# Substitutions at a Modelled Antibody Interface on a MazEF Toxin

The target is the mRNA-degrading endonuclease that forms the toxin component of the MazEF toxin-antitoxin module from Pseudonocardia.

Target sequence: MSEIRRGDIRRYEPVLARPGQSLYRVVVSPDAFNQSASPIVLGLHVVDHDPGGLLAVQTGSGGWALIPSIEGVHKRRLGEIVGRLTAEEREAVDRALKAVLDLD

The binder is an antibody Fv, with residues numbered sequentially along each chain, heavy and light.

Starting design, the first reference: VH: QVQLQQSGPGLVKPSQTLSLTCGISGDSITSSNVLWNWLRQSPSRGLEWLGRTFYNSQWVNDYAVSMKSRITINPDTSRNQFSLQLNSVTPEDTAVYYCARVKVEQTFTGSTMKVVWGRGTLVTVSS VL: QSVLTQPPSASGTPGQRVTISCSGSSSLTVLMSINWYQQVPGKPPKLLIYYNKRRASGVSDRFSGSKSGTSASLAISGLQSEDEADYYCEASDYLVFISVFGGGTKLTVL

Modelled complex:
């Protein structure tokens, strides 16, 4: 398993797979946190269709990061990398997260 | 070539239980990536999703919030069918009831969705 | 009150473009995917559009879907007499695992 890094888009292995649920997550937590002893990282759901609206960021890898879907993701549930945010996309995700969470 | 065959009584008395069955041909009820749904349609309420069942190493049911207290959906693997029970019916439960198979294939770049409907069953709730 | 609001009717003449709106009353509809169904009287609904704008297999490219925030729209270009039907939007949510339908729109082709 490659080291988990901020901006990774990885396959997600749910405890109970449901038809239609997103099987992909983008890691948004900092690498200091990602590479700590914590069993979790912070991630967003990634979907393969345009959700329509201001709360999703399109990635060059072909998916959309859903900003309100921020959650703790167990590291053991993350699999292979299927994409990675560019620097510009990471900045867009950061701005959207700040807006949704009402942070300065 | 998946087809759904609905059966059940078309008349039910108030306060009793509505029971319908959906038989499946051309697919298995335990097929992966498939949701087995019940819906209904009436002039006053339009089209309503009632709930569904699906198999993922165990059976999982989801029910509409408004229906949770009265609804049960049961899979039957030996007969390759699934049923709807709706308790304590009133005339407002009069509707055409549909079963539907929803298949979702998820990929990173191209998910698909396909839907097959049963023909519908009119159920009248009346004294 | 339906969570999704559609106009009860719409009309157009052959060859025109018609749009049917679907508006959510809750901010949660921002996260939900919109599907569109066509229903000819006496038959079950038929899937036209899923995941906001993806056409189902065999559906004409005269049908298109869009979504912005809590609002979605179905557009039918080059209107034809066989497009006269009821149209329903559906919001479905992979986070909460529920499905809700709009009240439906009866499209008349004049």
């Amino acid at each position: 398993m490659s080291e988990i890094r901020r901006g990774d888009i990885r396959r997600y292995e749910p405890v109970l797979a449901r038809p239609g649920q997103s099987l992909y997550r983008v890691v948004v937590s900092p690498d200091a946190f990602n590479q700590s002893a914590s069993p979790i990282v912070l991630g967003l759901h990634v979907v393969d269709h345009d959700p329509g609206g201001l709360l999703a960021v399109q990635t060059g890898s072909g998916g959309w990061a859903l900003i309100p879907s921020i959650e703790g993701v167990h590291k053991r549930r993350l699999g292979e990398i299927v994409g990675r945010l560019t620097a510009e996309e990471r900045e867009a995700v950061d701005r959207a997260l700040k807006a949704v969470l009402d942070l300065d | 070539q998946v087809q759904l065959q609905q059966s059940g009584p078309g008349l039910v008395k108030p306060s009793q239980t509505l029971s319908l069955t959906c038989g499946i041909s051309g697919d298995s009820i335990t097929s992966s990536n498939v949701l087995w749904n019940w819906l209904r349609q009436s002039p006053s309420r339009g089209l309503e999703w009632l709930g569904r069942t699906f198999y993922n190493s165990q059976w999982v049911n989801d029910y509409a919030v408004s229906m949770k207290s009265r609804i049960t959906i049961n899979p039957d693997t030996s007969r390759n069918q699934f049923s709807l029970q709706l308790n304590s019916v009133t005339p407002e439960d009069t509707a055409v009831y549909y079963c539907a198979r929803v298949k979702v294939e998820q990929t990173f770049t191209g998910s698909t969705m396909k839907v097959v409907w049963g023909r519908g069953t009119l159920v009248t709730v009346s004294s | 009150q339906s969570v999704l609001t559609q106009p009860p009717s719409a009309s157009g003449t052959p060859g025109q473009r018609v749009t049917i709106s679907c508006s959510g009353s809750s901010s949660l509809t921002v996260l939900m995917s919109i599907n569109w169904y066509q229903q000819v009287p006496g038959k079950p609904p038929k899937l036209l559009i899923y995941y906001n704008k993806r056409r189902a297999s065999g559906v004409s490219d005269r049908f298109s879907g869009s979504k912005s925030g809590t609002s979605a729209s179905l557009a039918i270009s080059g209107l034809q007499s066989e497009d006269e039907a009821d149209y329903y939007c559906e919001a479905s949510d992979y986070l909460v695992f529920i499905s809700v339908f709009g009240g439906g729109t009866k499209l008349t082709v004049l």

Every structure and every outcome described here was computed, and nothing was measured.

## Light Y51K

The first variant replaced light Tyr51, in CDR-L2, with lysine. The substitution was predicted to be tolerated, with binding about level with the reference, which stayed unchanged. In the reference, Tyr51 lay against His49 of the target. Lys51 kept that packing and added a salt bridge to the target's Asp48, while light Ser33 lost its hydrogen bond to His49. The new charge pairing may have made up for the lost ring and hydrogen bond.

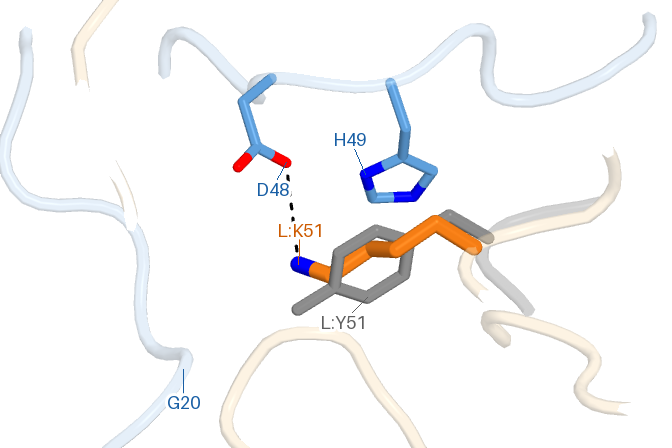
Light Y51K beside target residues Gly20, Asp48 and His49, with the old side chain in gray, the new one in orange and the target in blue. Throughout, dashed lines are the polar contacts of just the one model drawn; some don't hold up in repeat predictions, and the text doesn't count them.

## Light K53T

Light Lys53, also in CDR-L2, became threonine. This too was predicted to be tolerated: the variant ranked about the same, and the reference was kept. Lys53 had made only slight contact with the target's Asp50, and Thr53 made no lasting contact at all. Elsewhere, light Lys67 came to pack against target Pro51. With so little contact at stake, a near-neutral result was unsurprising, even though a positive charge near an aspartate had been given up.

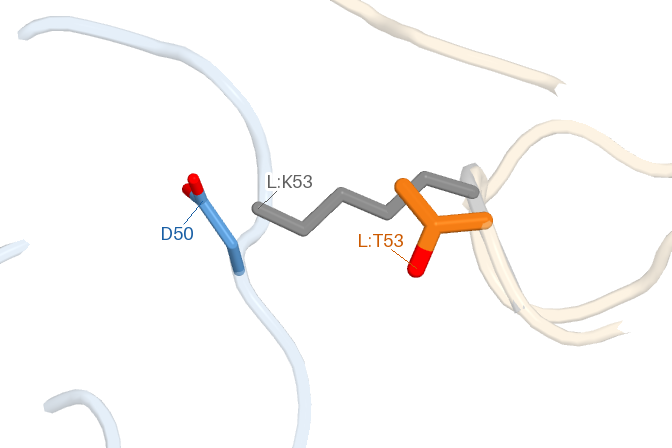
Light K53T near target residue Asp50.

## Heavy F54Y / heavy F108Y / light L28I

Three substitutions were made together: phenylalanine to tyrosine at heavy 54 (CDR-H2) and heavy 108 (CDR-H3), and leucine to isoleucine at light 28 (CDR-L1). The combination was predicted to be damaging, and the reference stood. There, heavy Phe54 packed on target Arg18 and Pro19. Phe108 sat among Ile9, Tyr24, Ser61 and Val82, and its backbone hydrogen-bonded to Tyr24. Light Leu28 had no steady contact. The model did not place the variant's new side chains with confidence, so their contacts could not be read. One possible reason is that the added hydroxyl at position 108 suited its partly greasy surroundings poorly, but the variant could not show which substitution was at fault.

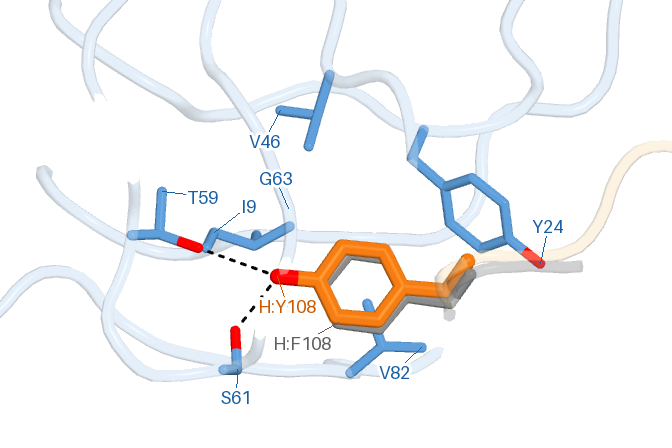
Heavy F108Y, one of three joint substitutions, among target residues Ile9, Tyr24, Val46, Thr59, Ser61, Gly63 and Val82.

## Light Y51D

Light position 51 was revisited, this time with aspartate in place of tyrosine. The substitution was predicted to be damaging, and the reference did not change. Tyrosine's packing on target His49 was the contact at risk, and the model gave no trustworthy placement for Asp51. Charge offers a likely explanation: the target's Asp48 is close by, and a second negative group would be expected to repel it, whereas lysine at the same position had formed a salt bridge.

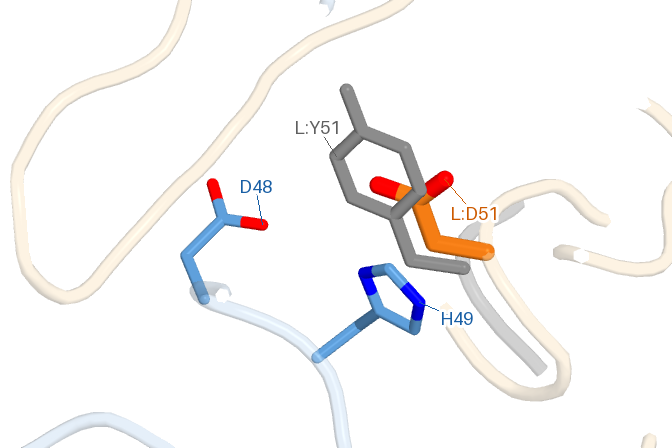
Light Y51D near target residues Asp48 and His49.

## Light Y51Q

Glutamine was the next replacement for light Tyr51. It was likewise predicted to be damaging, leaving the reference as it was. The model could not settle on a reliable position for Gln51, so the fate of the packing on target His49 was unclear. Glutamine is polar but uncharged. It has neither tyrosine's aromatic ring nor the positive charge with which lysine had paired with Asp48, and this may be why it fared worse than either.

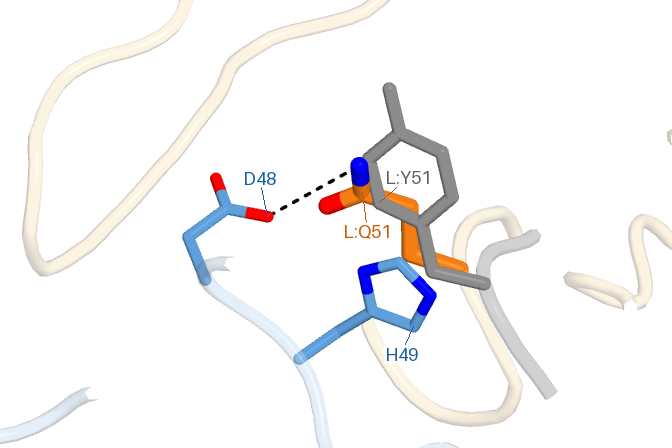
Light Y51Q near target residues Asp48 and His49.

## Heavy N56Y / heavy Q106K / light R54N

This variant joined asparagine to tyrosine at heavy 56 (CDR-H2), glutamine to lysine at heavy 106 (CDR-H3) and arginine to asparagine at light 54 (CDR-L2). Together they were predicted to be damaging, and the reference was retained. In it, heavy Asn56 packed on target Ala17 and its side chain hydrogen-bonded to that residue's backbone. Heavy Gln106 packed on Gly20. Light Arg54 formed a salt bridge with Asp48 and a hydrogen bond to its backbone. None of the three replacements was modelled in a dependable position. Asparagine has no charge with which to replace arginine's salt bridge, a plausible source of harm, but the three effects could not be separated.

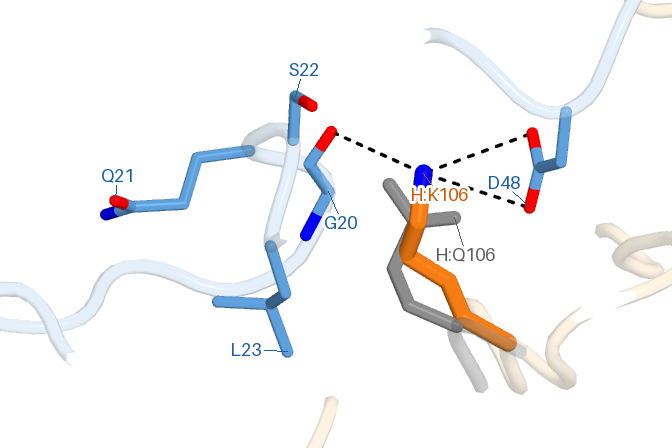
Heavy Q106K, one of three joint substitutions, near target residues Gly20, Gln21, Ser22, Leu23 and Asp48.

## Heavy F54R

Heavy Phe54, in CDR-H2, was changed to arginine on its own. The substitution was predicted to be damaging, so the reference remained in place. Phe54 had packed on target Arg18 and Pro19, and the model offered no confident arrangement for its replacement. Like charges probably mattered, since the new arginine would have been introduced beside the target's own Arg18, with heavy Arg52 already close to it.

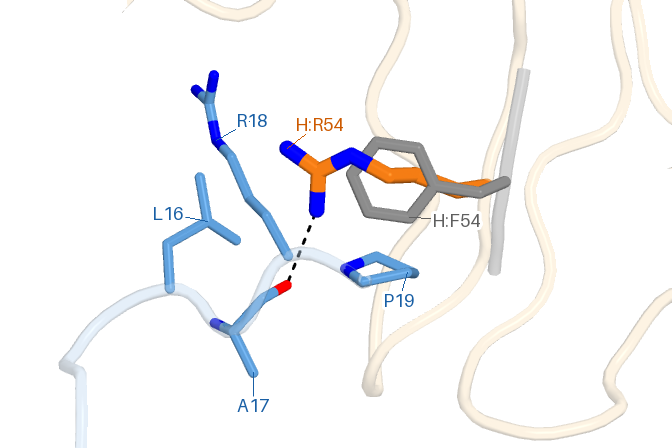
Heavy F54R near target residues Leu16, Ala17, Arg18 and Pro19.

## Light L28D

Light Leu28, in CDR-L1, became aspartate. The substitution was predicted to be advantageous, and the variant became the new reference. Neither the old leucine nor the new aspartate held a steady contact with the target. The only gain recorded was elsewhere, where light Phe97 came to pack on target Gln21. The contacts therefore did not properly explain the improvement. A charged side chain may simply have suited a position away from the target better than a greasy one.

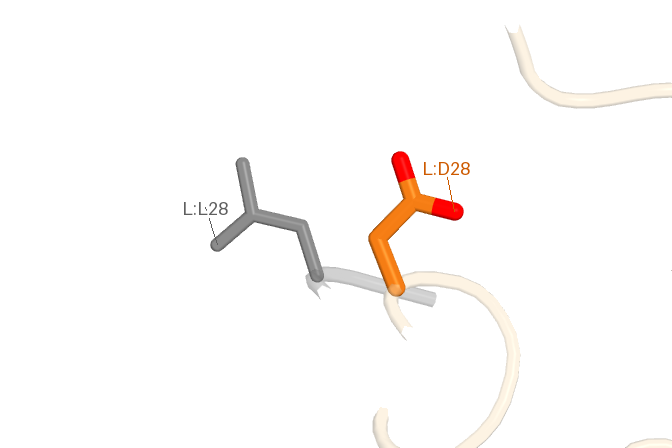
Light L28D, with no target residue close enough to be drawn.

## Light L95F

With Asp28 in place, light Leu95 in CDR-L3 was replaced by phenylalanine. This was predicted to be advantageous, and the variant was carried forward as the reference. Leu95 had made only marginal contact with target His45, whereas Phe95 packed on Ser69. Heavy Val104 also gained packing on Pro19, and light Leu31 on Leu55. Against these, heavy Arg52 now lay close to the like-charged Arg18. The larger aromatic side chain probably helped by covering more of the target's surface.

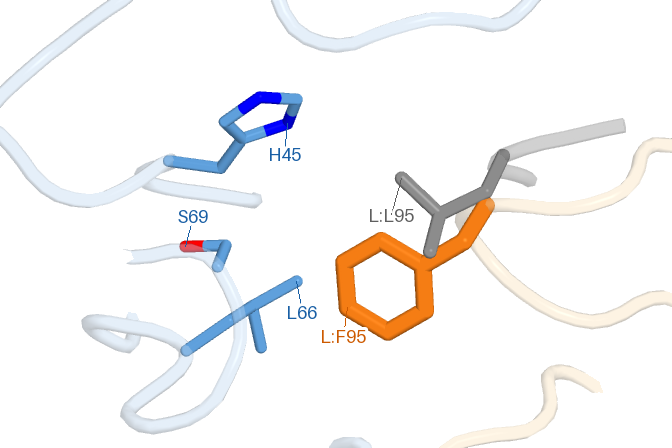
Light L95F near target residues His45, Leu66 and Ser69.

## Heavy F54Y / heavy N56S / heavy T107K

Three heavy-chain substitutions were combined: phenylalanine to tyrosine at 54 and asparagine to serine at 56, both in CDR-H2, and threonine to lysine at 107 in CDR-H3. The combination was predicted to be advantageous and became the new reference. Tyr54 kept the packing on target Arg18 and Pro19. Ser56 kept the side-chain hydrogen bond to the backbone of Ala17 but lost asparagine's packing on Leu16 and Ala17. Lys107, like Thr107, only grazed Tyr24 and Asp48. Elsewhere, heavy Asp62 lost its salt bridge with Arg18, and light Phe97 its packing on Gln21. The listed contacts showed more loss than gain, so they did not account for the improvement, nor could it be assigned to any one substitution.

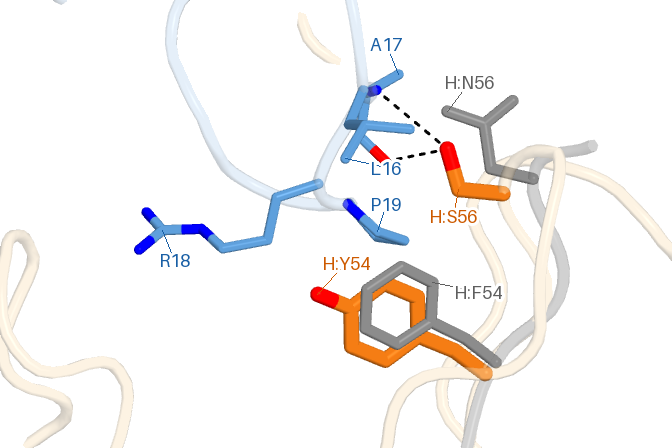
Heavy F54Y and N56S, two of three joint substitutions, near target residues Leu16, Ala17, Arg18 and Pro19.

## Light S33K

Light Ser33, in CDR-L1, was changed to lysine. The substitution was predicted to be damaging, and the reference was kept. Ser33 had made only slight contact with target His49, while Lys33 packed against it. Heavy Val60 also gained packing on Leu16, and heavy Gln106 on Gln21. By contacts alone the variant looked richer, so they did not explain its poorer ranking.

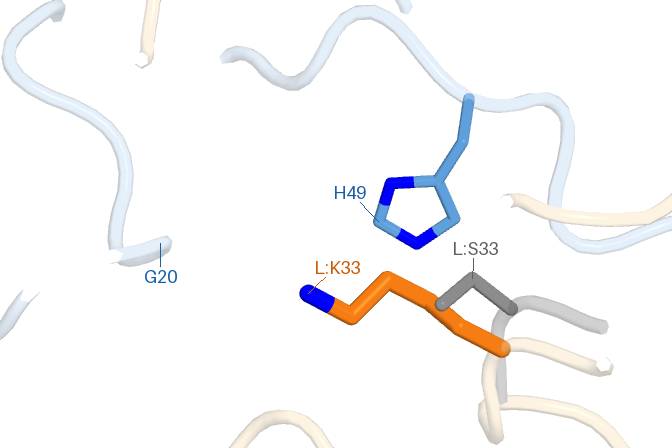
Light S33K near target residues Gly20 and His49.

## Light F97Y

Light Phe97, in CDR-L3, became tyrosine. This was predicted to be tolerated, about equal to the reference, which was left unchanged. Both side chains packed on target Arg18, and Tyr97 added a hydrogen bond to the backbone of Pro19. Keeping the aromatic ring probably preserved the fit, while the extra hydrogen bond brought no clear predicted benefit.

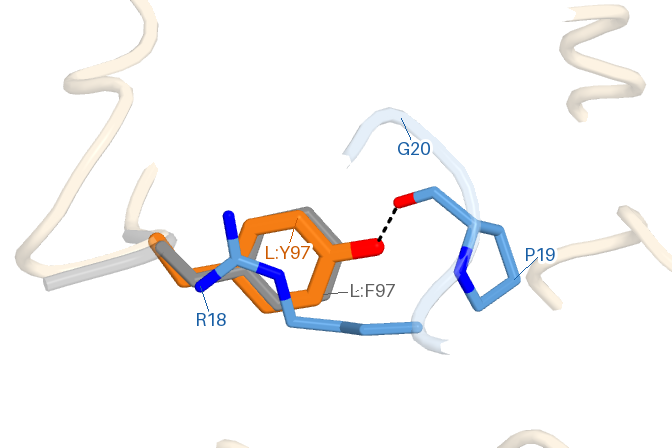
Light F97Y near target residues Arg18, Pro19 and Gly20.

## Light Y94Q

Light Tyr94, in CDR-L3, was replaced by glutamine. The substitution was predicted to be damaging, and the reference held. Tyr94 had packed on target Gln21, His45, Val47 and Leu66. Its side chain hydrogen-bonded to His45 and to the backbone of Ser22, and its own backbone bonded to Arg18. Gln94 kept only the bond to Ser22. Light Leu31 also lost packing on Pro51 and Leu55. Small gains elsewhere, including a hydrogen bond from light Ser33 to His49, did not appear to compensate. Glutamine has no aromatic ring to fill tyrosine's place, which probably explains much of the loss.

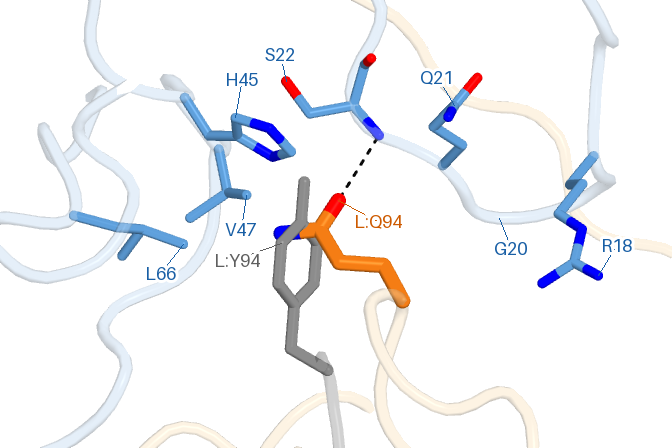
Light Y94Q near target residues Arg18, Gly20, Gln21, Ser22, His45, Val47 and Leu66.

## Heavy N33F

Heavy Asn33, in CDR-H1, became phenylalanine. The substitution was predicted to be tolerated, and with no clear difference in rank the reference stayed. Asparagine and phenylalanine alike made only slight contact with target Pro19. The added bulk evidently found little new surface to cover, which fits the flat result.

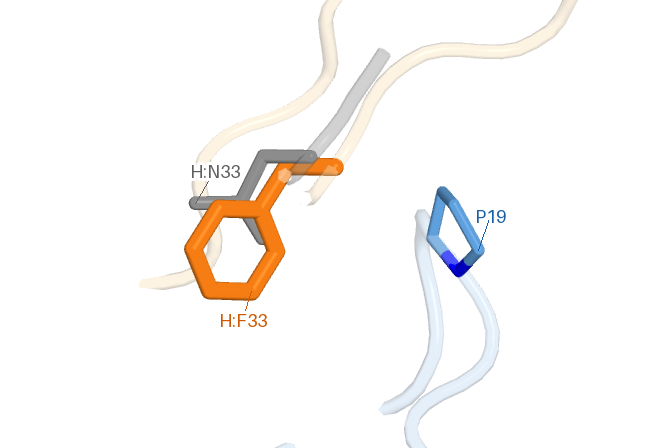
Heavy N33F near target residue Pro19.

## The best design

The best design overall was the reference left by the heavy-chain triple substitution. It carried light L28D and L95F with heavy F54Y, N56S and T107K, and was predicted to be far better than the starting design, with moderate confidence in its modelled interface.

Final design: VH: QVQLQQSGPGLVKPSQTLSLTCGISGDSITSSNVLWNWLRQSPSRGLEWLGRTYYSSQWVNDYAVSMKSRITINPDTSRNQFSLQLNSVTPEDTAVYYCARVKVEQKFTGSTMKVVWGRGTLVTVSS VL: QSVLTQPPSASGTPGQRVTISCSGSSSDTVLMSINWYQQVPGKPPKLLIYYNKRRASGVSDRFSGSKSGTSASLAISGLQSEDEADYYCEASDYFVFISVFGGGTKLTVL

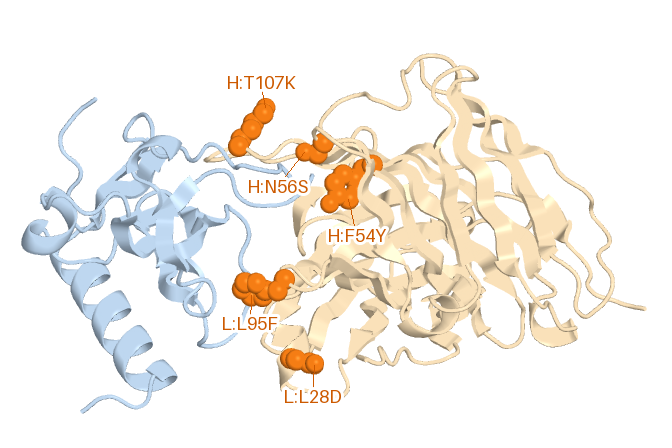
The whole final complex, with the target in pale blue, the binder in pale orange and the side chains that differ from the start as orange spheres.

## What this target wants from a binder

The predictions favored aromatic side chains at several points. Light Tyr94 reached Gln21, His45, Val47 and Leu66 on the target, and glutamine was a poor substitute. Light 95 favored phenylalanine over leucine, and light 97 accepted either phenylalanine or tyrosine against Arg18. Heavy 54 also appeared to suit an aromatic residue beside Arg18 and Pro19. Tyrosine there featured in one damaging and one advantageous combination, while arginine alone was damaging.

Around the target's Asp48, the predictions favored positive charge or an aromatic neighbor and disfavored added negative charge. Light 51 accepted tyrosine or lysine, but not aspartate or glutamine. Light Arg54 was worth keeping for its salt bridge, although its loss was tested only alongside other changes. Heavy 56 seemed to suit a small polar residue that could bond to the backbone of Ala17, and heavy Phe108 was best left in its pocket, but both lessons also rest on combined substitutions.

Light 53 and heavy 33, with their slight contacts, offered little to gain from the changes tried. Light 33 favored serine over lysine, and light 28 aspartate over leucine, for reasons the contacts left open.